Antibody candidates against a KTSC domain-containing protein from Chlorobaculum

The target is a KTSC domain-containing protein from Chlorobaculum, and the sequence used may be one domain of it. The binder is an antibody Fv, a heavy and a light variable domain. No binding has been measured here: the structures and the outcomes below are all computed predictions.

Target sequence: MIPYKNIHRLSSILAYELGDESIRIEFVSGAVREYTYANVGRDHVEAMKKCATKGKGLGSYVMKNERHFIALREMRAAQKNT

Starting design, heavy then light: VH: DVQLQESGPSLVKPSQTLSLTCSVTGDSITDYEWSWIRKFPGNRLEYMGFVNYNGEAYYNPSLKSRISITRDTSKNQYYLDLNSVTTEDTATYYCANFPYEYWGQGTLVTVSA VL: DIVLTQSPATLSVTPGNSVSLSCRASQSVDLFLHWYQQKSHESPRLLIKYAKILASGIPSRFSGSGSGTDFTLSINSVETEDFGMYFCQQLQGLNDTFGGGTKLEIK

The predicted pose of the binder on its target:
Amino acid sequence: MIPYKNIHRLSSILAYELGDESIRIEFVSGAVREYTYANVGRDHVEAMKKCATKGKGLGSYVMKNERHFIALREMRAAQKNT
Amino acid sequence: DVQLQESGPSLVKPSQTLSLTCSVTGDSITDYEWSWIRKFPGNRLEYMGFVNYNGEAYYNPSLKSRISITRDTSKNQYYLDLNSVTTEDTATYYCANFPYEYWGQGTLVTVSA
Amino acid sequence: DIVLTQSPATLSVTPGNSVSLSCRASQSVDLFLHWYQQKSHESPRLLIKYAKILASGIPSRFSGSGSGTDFTLSINSVETEDFGMYFCQQLQGLNDTFGGGTKLEIK
Repeated sequence: MIPYKNIHRLSSILAYELGDESIRIEFVSGAVREYTYANVGRDHVEAMKKCATKGKGLGSYVMKNERHFIALREMRAAQKNT
Repeated sequence: DVQLQESGPSLVKPSQTLSLTCSVTGDSITDYEWSWIRKFPGNRLEYMGFVNYNGEAYYNPSLKSRISITRDTSKNQYYLDLNSVTTEDTATYYCANFPYEYWGQGTLVTVSA
Repeated sequence: DIVLTQSPATLSVTPGNSVSLSCRASQSVDLFLHWYQQKSHESPRLLIKYAKILASGIPSRFSGSGSGTDFTLSINSVETEDFGMYFCQQLQGLNDTFGGGTKLEIK
């Protein structure tokens, strides 16, 4: 993984790894989360990649959008079970 | 199953800090977001804020200068501190998870001289 | 700041009749709206997730509809245990604000 620069030193993100259609993020807690085109969509993955390579805004982006990611999973699960 | 329980004083004097604890069982507070909500007399609900899986917090702008939400992962607890309370802070305080499937029973806090 | 306006403020209904409760947002919240029931001396109970999804353990007489700014909670054939307060809550951003509530009274 590539160390996250954390220019503002406010984020709990340590590092990231870029895939063609994904980003993996390691947090100070030790948690690793993967965001893919399949689970959160292309626009979100690419936006997170921009934040990661800039070294700022990645933590804020994830925190603001994590709820929408949860909502998308709930809606998919509900459709599949109908 | 996940259970949440609020604890703390039922009476706080004006200008003091209101401090509450939410004890969580059946899940880890290192997952999800963990919120505080209050209900005023007259049945009005106010969202106060959360602490997330990384220990990061968000606060309702109306409370931002007075509120702190923190956690202790070793105790699986999270906390509300509301500074400089007035009688207008009298409410029933709830802790809840995101996406709000599990709520504590609520604790009534009265702010009175 | 997103304001949720619930109407009516109070609704009296005879058991067996059906009702609809309205929640209107000051700006689009897409599908990010929950509905709750709160009875006296109880915690809020999640009824509907994300505008339309029935929460676990909730009777099928409850349903939700709408998107964007206009949302409806429907109760088909109201039962006596249904009286109490009903709230909507939006989750579009991080400030998960609530509506002012509708009181459902059994006539």

Residues are numbered sequentially along each chain as shown.

The starting design sits across a target surface made of helix, strand and loop. On the heavy chain, Tyr53 lies against target Phe27 and Arg33, and Asn54 hydrogen-bonds to target Ser12 and Ser29. Glu56 also hydrogen-bonds to Ser12. Phe50 covers target Met63, Phe98 rests on target Arg67 and Ile70, and Glu33 forms a salt bridge with Arg67. The light chain takes the helical side. Its Leu31, Phe32, Tyr50 and Ile53 lie along a patch running from target His68 to Ala78, Lys49 pairs with target Glu74, and Asp96 pairs with target Arg67. This design is the first incumbent.

The first candidate carries four mutations: heavy E33D and N54Q, light F32V and I53V. Glu33 holds target Arg67 and Asn54 bonds to Ser12 and Ser29, while light Phe32 covers His68 and Ala71 and light Ile53 touches Glu74, Met75 and Ala78. As a variant of the incumbent, this quadruple mutant is predicted to be a weaker binder of the target. The model does not place it reliably, so its new contacts can't be read. Three of the four side chains get shorter, which may cost reach, but the blame can't be divided. The incumbent stays.

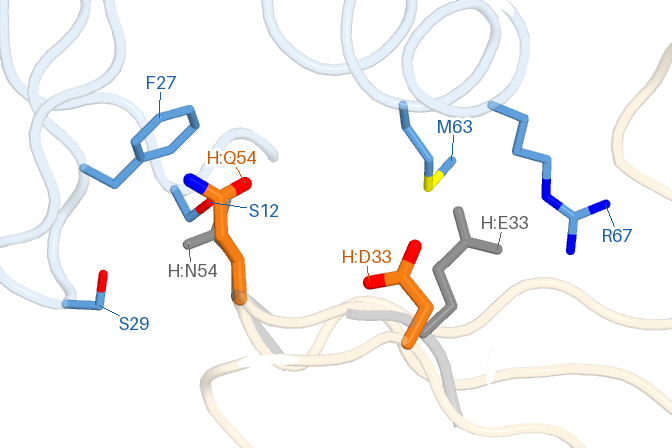
Heavy N54Q and E33D, laid onto the earlier design's pose, with the old side chains gray, the new ones orange and target residues Ser12, Phe27, Ser29, Met63 and Arg67 blue. These views use one predicted model apiece and draw its polar contacts as dashes; the discussion ignores those that don't recur across predictions.

The next candidate is heavy P99N alone. Pro99 makes no lasting contact with the target. Here's what P99N is predicted to do to this binder: it raises affinity. Asn99 itself only grazes target Glu74. Elsewhere, heavy Asp31 now forms a salt bridge with target Arg33 and heavy Tyr32 settles on Ile70, while Phe98 gives up Arg67 but keeps Ile70. The gain probably comes from these neighboring contacts more than from Asn99 itself. P99N is carried forward.

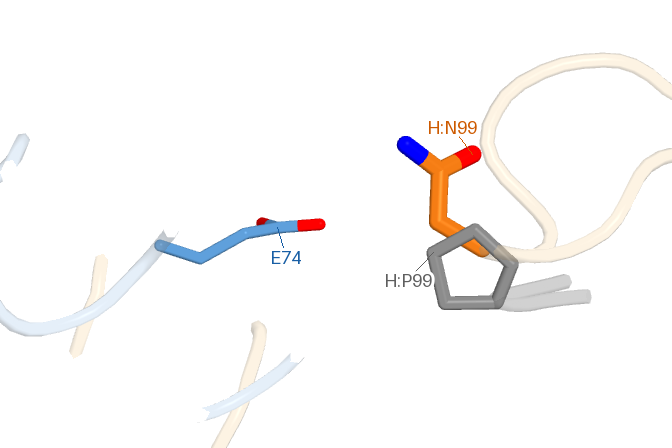
Heavy P99N beside target Glu74.

Two mutations follow, heavy D31K and light Y50R. Asp31 pairs with target Arg33; light Tyr50 lies over Ala71, Glu74 and Met75. Note re D31K with Y50R: the pair is predicted to weaken affinity for the target by a large margin. No dependable placement comes out of the model. Lysine at 31 would set positive charge against positive Arg33, a likely part of the trouble, but the share owed to light Arg50 is unknown. Both are dropped.

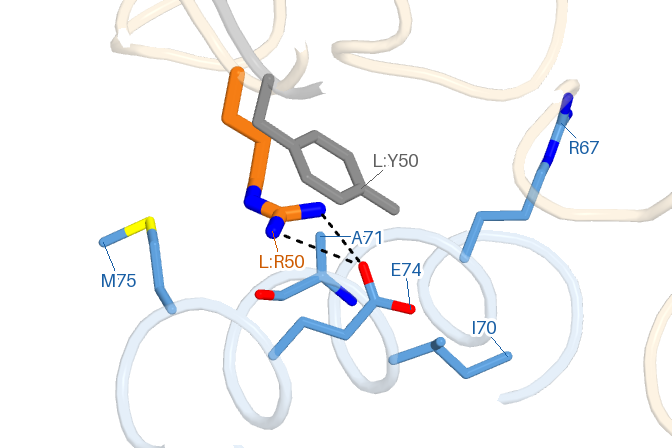
Light Y50R with target residues Arg67, Ile70, Ala71, Glu74 and Met75.

Heavy D31E now tests the same position by itself, starting again from Asp31 and its salt bridge with target Arg33. The complex between the target and the D31E variant is predicted to bind about as tightly as the incumbent. Glu31 makes the same salt bridge. The likely reading is that negative charge matters here more than the exact length of the side chain. The incumbent keeps Asp31.

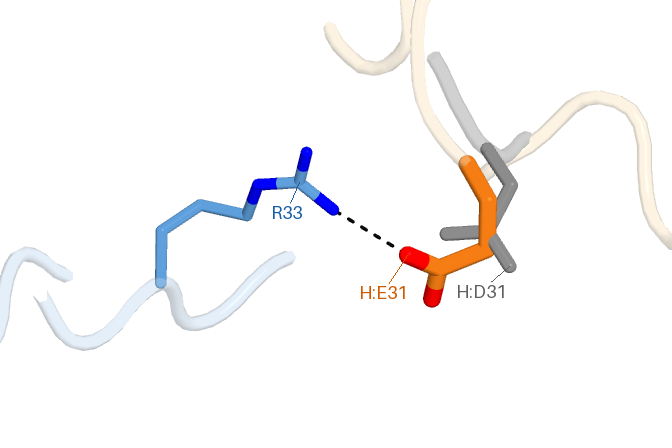
Heavy D31E facing target Arg33.

The next candidate joins heavy N54G to light F32L. Asn54 touches target Phe27 and hydrogen-bonds to Ser29; light Phe32 covers His68 and Ala71. When the two are modeled together, the complex with the target is predicted to be essentially unaffected. Gly54 bonds to Ser12 through its backbone, heavy Tyr53 does the same to Ser29, and the side chain of heavy Glu56 reaches the backbone of Ser12. Light Leu32 makes only light contact with Arg67, His68 and Ala71. The new hydrogen bonds may offset what the smaller side chains give up. Neither mutation is kept.

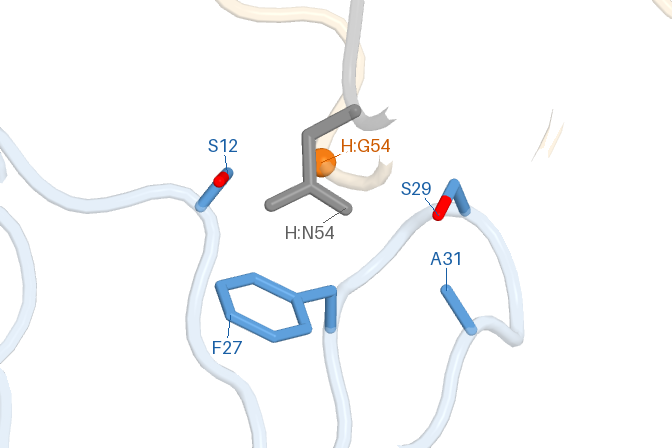
Heavy N54G near target residues Ser12, Phe27, Ser29 and Ala31.

Four mutations come together next: heavy F98L and N99L, light F32H and D96E. Phe98 sits on target Ile70, Asn99 grazes Glu74, light Phe32 covers His68 and Ala71, and light Asp96 pairs with Arg67. As a variant of the incumbent, this combination is predicted to be a far weaker binder of the target. The model gives no trustworthy view of the altered residues. With four positions changed at once and no contacts to read, the cause stays open. The incumbent is unchanged.

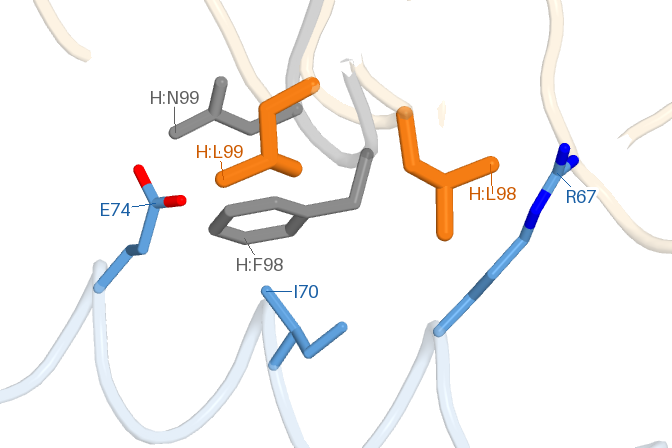
Heavy N99L and F98L, laid onto the earlier design's pose, near target residues Arg67, Ile70 and Glu74.

Heavy Y53K and light L94Y make up the following candidate. Tyr53 lies against target Phe27 and Arg33, and light Leu94 touches Lys64. Here's what Y53K and L94Y are predicted to do to this binder: together they lower affinity severely. Their new contacts can't be resolved. Lysine trades an aromatic ring for a positive charge close to Arg33, which plausibly hurts, though light Tyr94 may contribute too. Both are set aside.

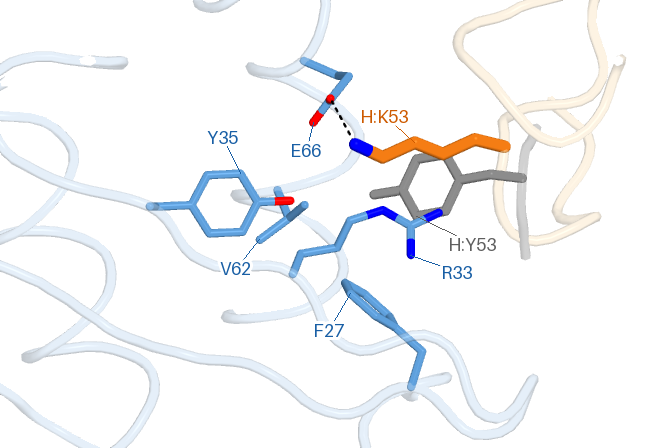
Heavy Y53K near target residues Phe27, Arg33, Tyr35, Val62 and Glu66.

The same heavy position changes again in Y53F, now alongside heavy E56D. Tyr53 still covers target Phe27 and Arg33, and Glu56 hydrogen-bonds to Ser12. Note re Y53F with E56D: the pair is predicted to improve affinity for the target. Phe53 keeps both neighbors and adds Ala31; Asp56 keeps Ser12 and adds Met63. A likely reason is that phenylalanine retains the ring while shedding a polar group beside greasy Phe27. The two are not separated, so neither earns sole credit. Both are carried forward.

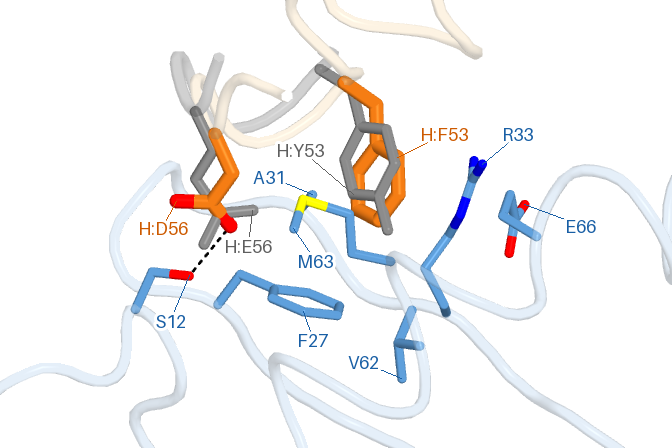
Heavy Y53F and E56D near target residues Ser12, Phe27, Ala31, Arg33, Val62, Met63 and Glu66.

Next come heavy F50I and N54V. Phe50 covers target Met63; Asn54 touches Phe27 and hydrogen-bonds to Ser12 and Ser29. The complex between the target and the F50I, N54V variant is predicted to bind less tightly than the incumbent. Ile50 only brushes Arg67. Val54 touches Phe27, Ser29 and Met63, and heavy Phe53 gains Met63 and Glu66. Against that, Asn54's hydrogen bonds go, as do those from heavy Tyr47 to Arg67 and Asp56 to Ser12, and light Leu94 leaves Lys64. The lost polar contacts probably outweigh the added greasy ones. The incumbent stands.

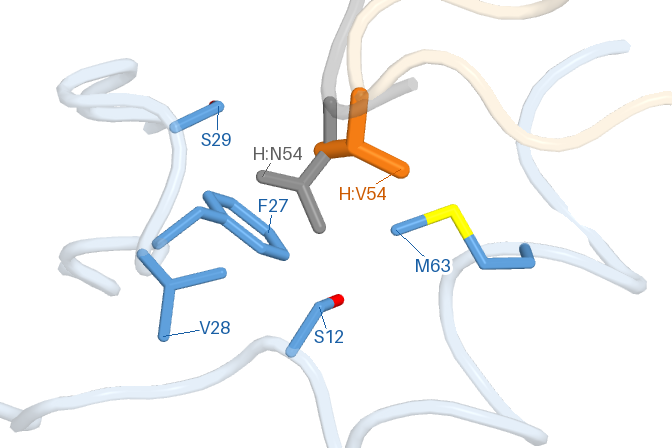
Heavy N54V near target residues Ser12, Phe27, Val28, Ser29 and Met63.

Another four-mutation candidate has heavy N54A with light F32L, L54R and Q92N. Asn54 bonds to target Ser12 and Ser29 and touches Phe27, and light Phe32 covers His68 and Ala71; light Leu54 and Gln92 have no lasting target contact. When the four are modeled together, the complex with the target is predicted to be stabilized. Ala54 keeps Phe27, and Leu32 keeps His68. Heavy Phe53 and light Leu94 each gain a backbone hydrogen bond, to Ser29 and Arg67 respectively. Phe53 loses Ala31, and light Tyr50 loses Met75. The backbone bonds may repay the lost side-chain ones, but no single mutation can be credited. All four are carried forward.

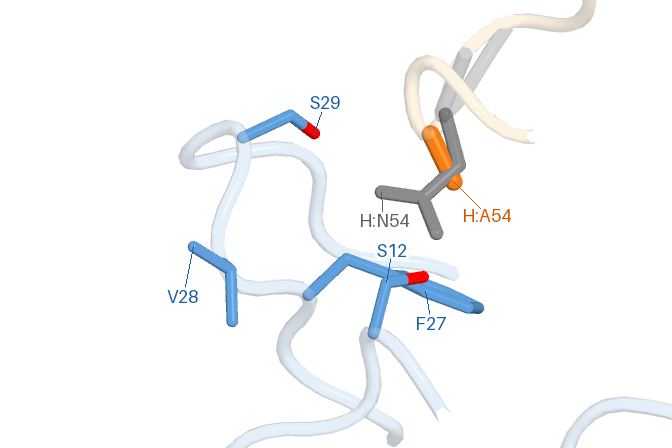
Heavy N54A near target residues Ser12, Phe27, Val28 and Ser29.

The new incumbent next receives heavy A54T and A57I with light D30H and L91D. Ala54 touches target Phe27, Ala57 grazes Met63, light Asp30 grazes His68 and light Leu91 grazes Arg67. As a variant of the incumbent, this candidate is predicted to be a far weaker binder of the target. Yet Thr54 and Ile57 keep their old neighbors, light Asp91 touches Arg67 and makes a backbone hydrogen bond to His68, and heavy Glu33 gains contact with Arg67. Only His30 loses its touch. The contacts do not explain so large a drop. None of the four is kept.

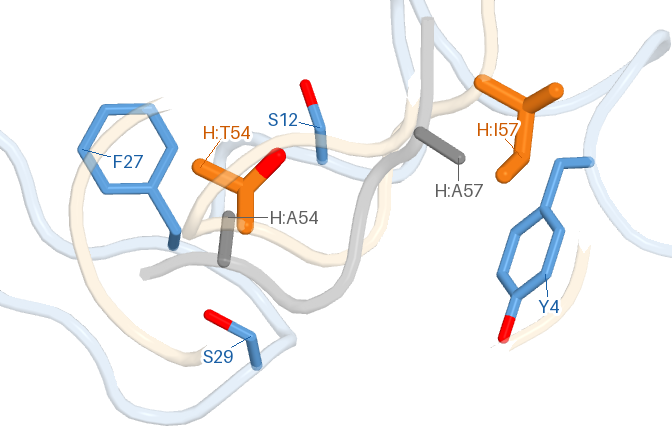
Heavy A54T and A57I near target residues Tyr4, Ser12, Phe27 and Ser29.

Heavy F53D, D56E and A57I are now combined with light Y50F. Phe53 covers target Phe27 and Arg33, Asp56 bonds to Ser12 and touches Met63, Ala57 grazes Met63, and light Tyr50 covers Ala71 and Glu74. Here's what this set is predicted to do to the binder: it lowers affinity drastically. Asp53 gains a salt bridge with Arg33 but gives up Phe27. Glu56 loses Ser12, heavy Tyr32 loses Ile70, and light Leu94 loses its bond to Arg67, even as light Phe50 adds Ile70. Losing the aromatic ring against Phe27 is a likely contributor, not a proven one. All four are dropped.

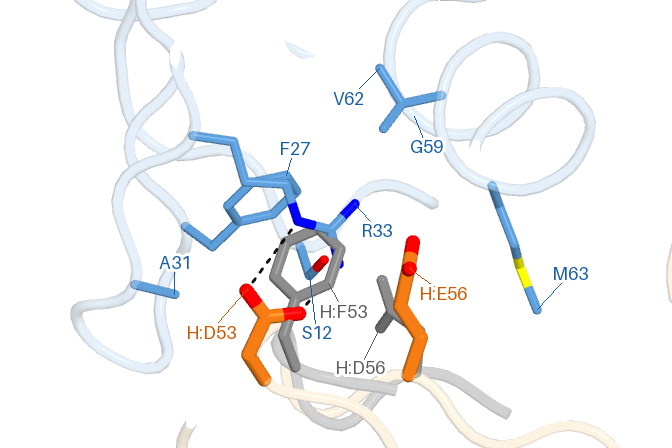
Heavy F53D and D56E near target residues Ser12, Phe27, Ala31, Arg33, Gly59, Val62 and Met63.

Heavy Y32G is tried alone. Tyr32 rests on target Ile70. Note re Y32G: it is predicted to weaken affinity for the target. Gly32 leaves Ile70 and merely grazes Arg33, and light Leu94 loses its backbone bond to Arg67. Since glycine has no side chain to cover Ile70, the missing ring is the likely cause. Tyr32 stays.

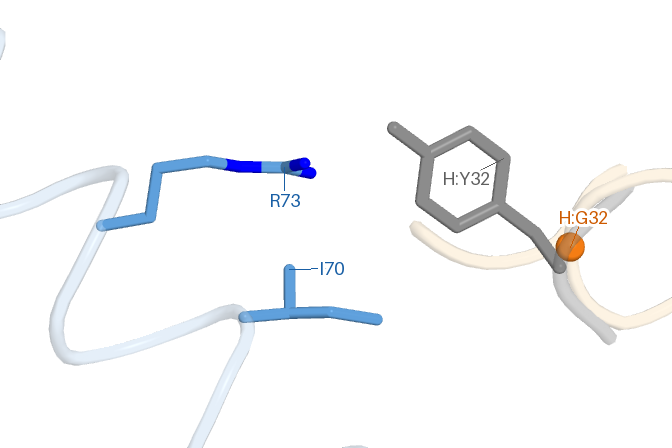
Heavy Y32G near target residues Ile70 and Arg73.

The following candidate pairs heavy F50Y with light D96E. Phe50 covers target Met63, and light Asp96 pairs with Arg67. The complex between the target and the F50Y, D96E variant is predicted to bind much less tightly than the incumbent. Tyr50 keeps Met63 and hydrogen-bonds to Glu66, and light Glu96 keeps its salt bridge. But heavy Glu33 loses Arg67 and ends up near Glu66, a like charge, which may account for part of the loss. Backbone bonds from heavy Phe53 and light Gly93 also vanish. The incumbent remains.

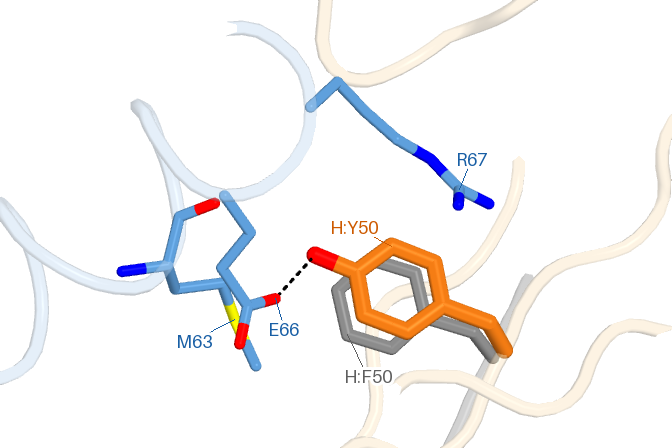
Heavy F50Y near target residues Met63, Glu66 and Arg67.

Light I53M and D96A come next. Ile53 touches target Met75 and Ala78; Asp96 pairs with Arg67. When I53M and D96A are modeled together, the complex with the target is predicted to be stabilized. Met53 keeps Met75 but not Ala78, and Ala96 merely grazes Arg67, while heavy Glu33 makes fuller contact with that arginine. Glu33 may already satisfy Arg67's charge, leaving Asp96 dispensable, but the contacts alone do not clearly explain the gain. Both mutations are carried forward.

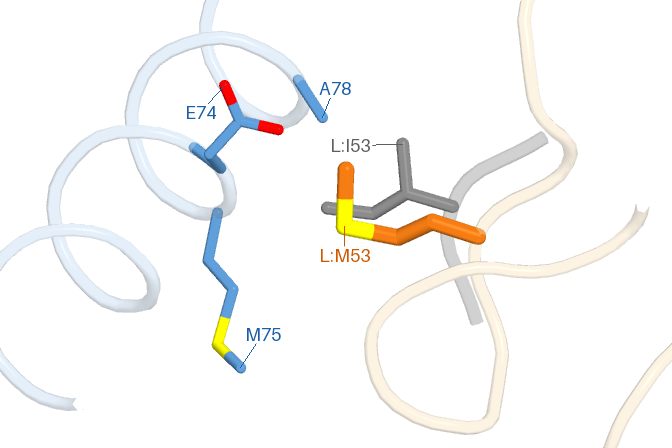
Light I53M near target residues Glu74, Met75 and Ala78.

Heavy F98Q is then combined with light D30E. Phe98 rests on target Ile70, and light Asp30 grazes His68. As a variant of the incumbent, this candidate is predicted to be an equally effective binder of the target, near enough. Gln98 still lies on Ile70, Glu30 still grazes His68, and light Leu32 adds Arg67. The preserved contacts fit the flat result. The incumbent keeps Phe98 and Asp30.

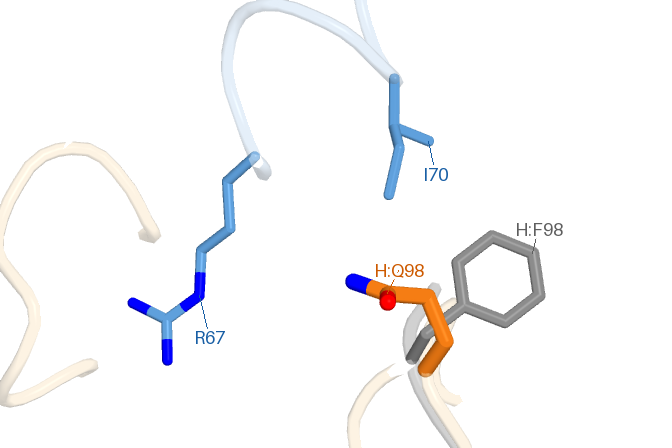
Heavy F98Q near target residues Arg67 and Ile70.

The overall best is therefore the design with light I53M and D96A added. It differs from the start by heavy Y53F, N54A, E56D and P99N, and light F32L, I53M, L54R, Q92N and D96A. It is predicted to bind far better than the starting design, and its modeled interface deserves moderate confidence.

Final design, heavy then light: VH: DVQLQESGPSLVKPSQTLSLTCSVTGDSITDYEWSWIRKFPGNRLEYMGFVNFAGDAYYNPSLKSRISITRDTSKNQYYLDLNSVTTEDTATYYCANFNYEYWGQGTLVTVSA VL: DIVLTQSPATLSVTPGNSVSLSCRASQSVDLLLHWYQQKSHESPRLLIKYAKMRASGIPSRFSGSGSGTDFTLSINSVETEDFGMYFCQQLNGLNATFGGGTKLEIK

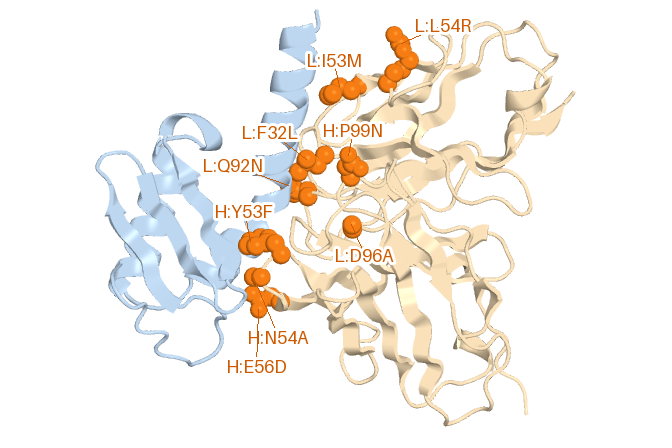
The whole final complex, with the target pale blue, the binder pale orange and the side chains that differ from the start shown as orange spheres.

Taken together, the predictions favor a binder that gives target Phe27 an aromatic partner at heavy 53. Phenylalanine does well there, while lysine and aspartate appear only in candidates that fall far behind, always with other mutations. Heavy 54 seems to want something small: alanine sits in a winning set and glycine in a neutral one, while glutamine, valine and threonine appear in losing sets. Aspartate at heavy 56 suits the contact with Ser12, though its own share is untested.

Target Arg33 calls for negative charge at heavy 31, where aspartate and glutamate serve equally. Target Ile70 favors keeping tyrosine at heavy 32, the clearest single-residue loss when removed. Heavy 98 tolerates glutamine in company with another mutation. Asparagine at heavy 99 helps by itself, despite little direct contact.

Target Arg67 is served by heavy Glu33, which is best left alone, and by backbone bonds from the light chain; an acid at light 96 looks unnecessary. Phenylalanine at heavy 50 covers Met63, and both replacements tried there accompany losses. On the helical side, the predictions favor leucine at light 32, tyrosine at light 50 and methionine at light 53, with light Lys49 facing Glu74. The things to avoid are positive charge near Arg33, loss of the ring beside Phe27, and changes that pull Glu33 away from Arg67. Where mutations travel together, these remain leanings, not rules.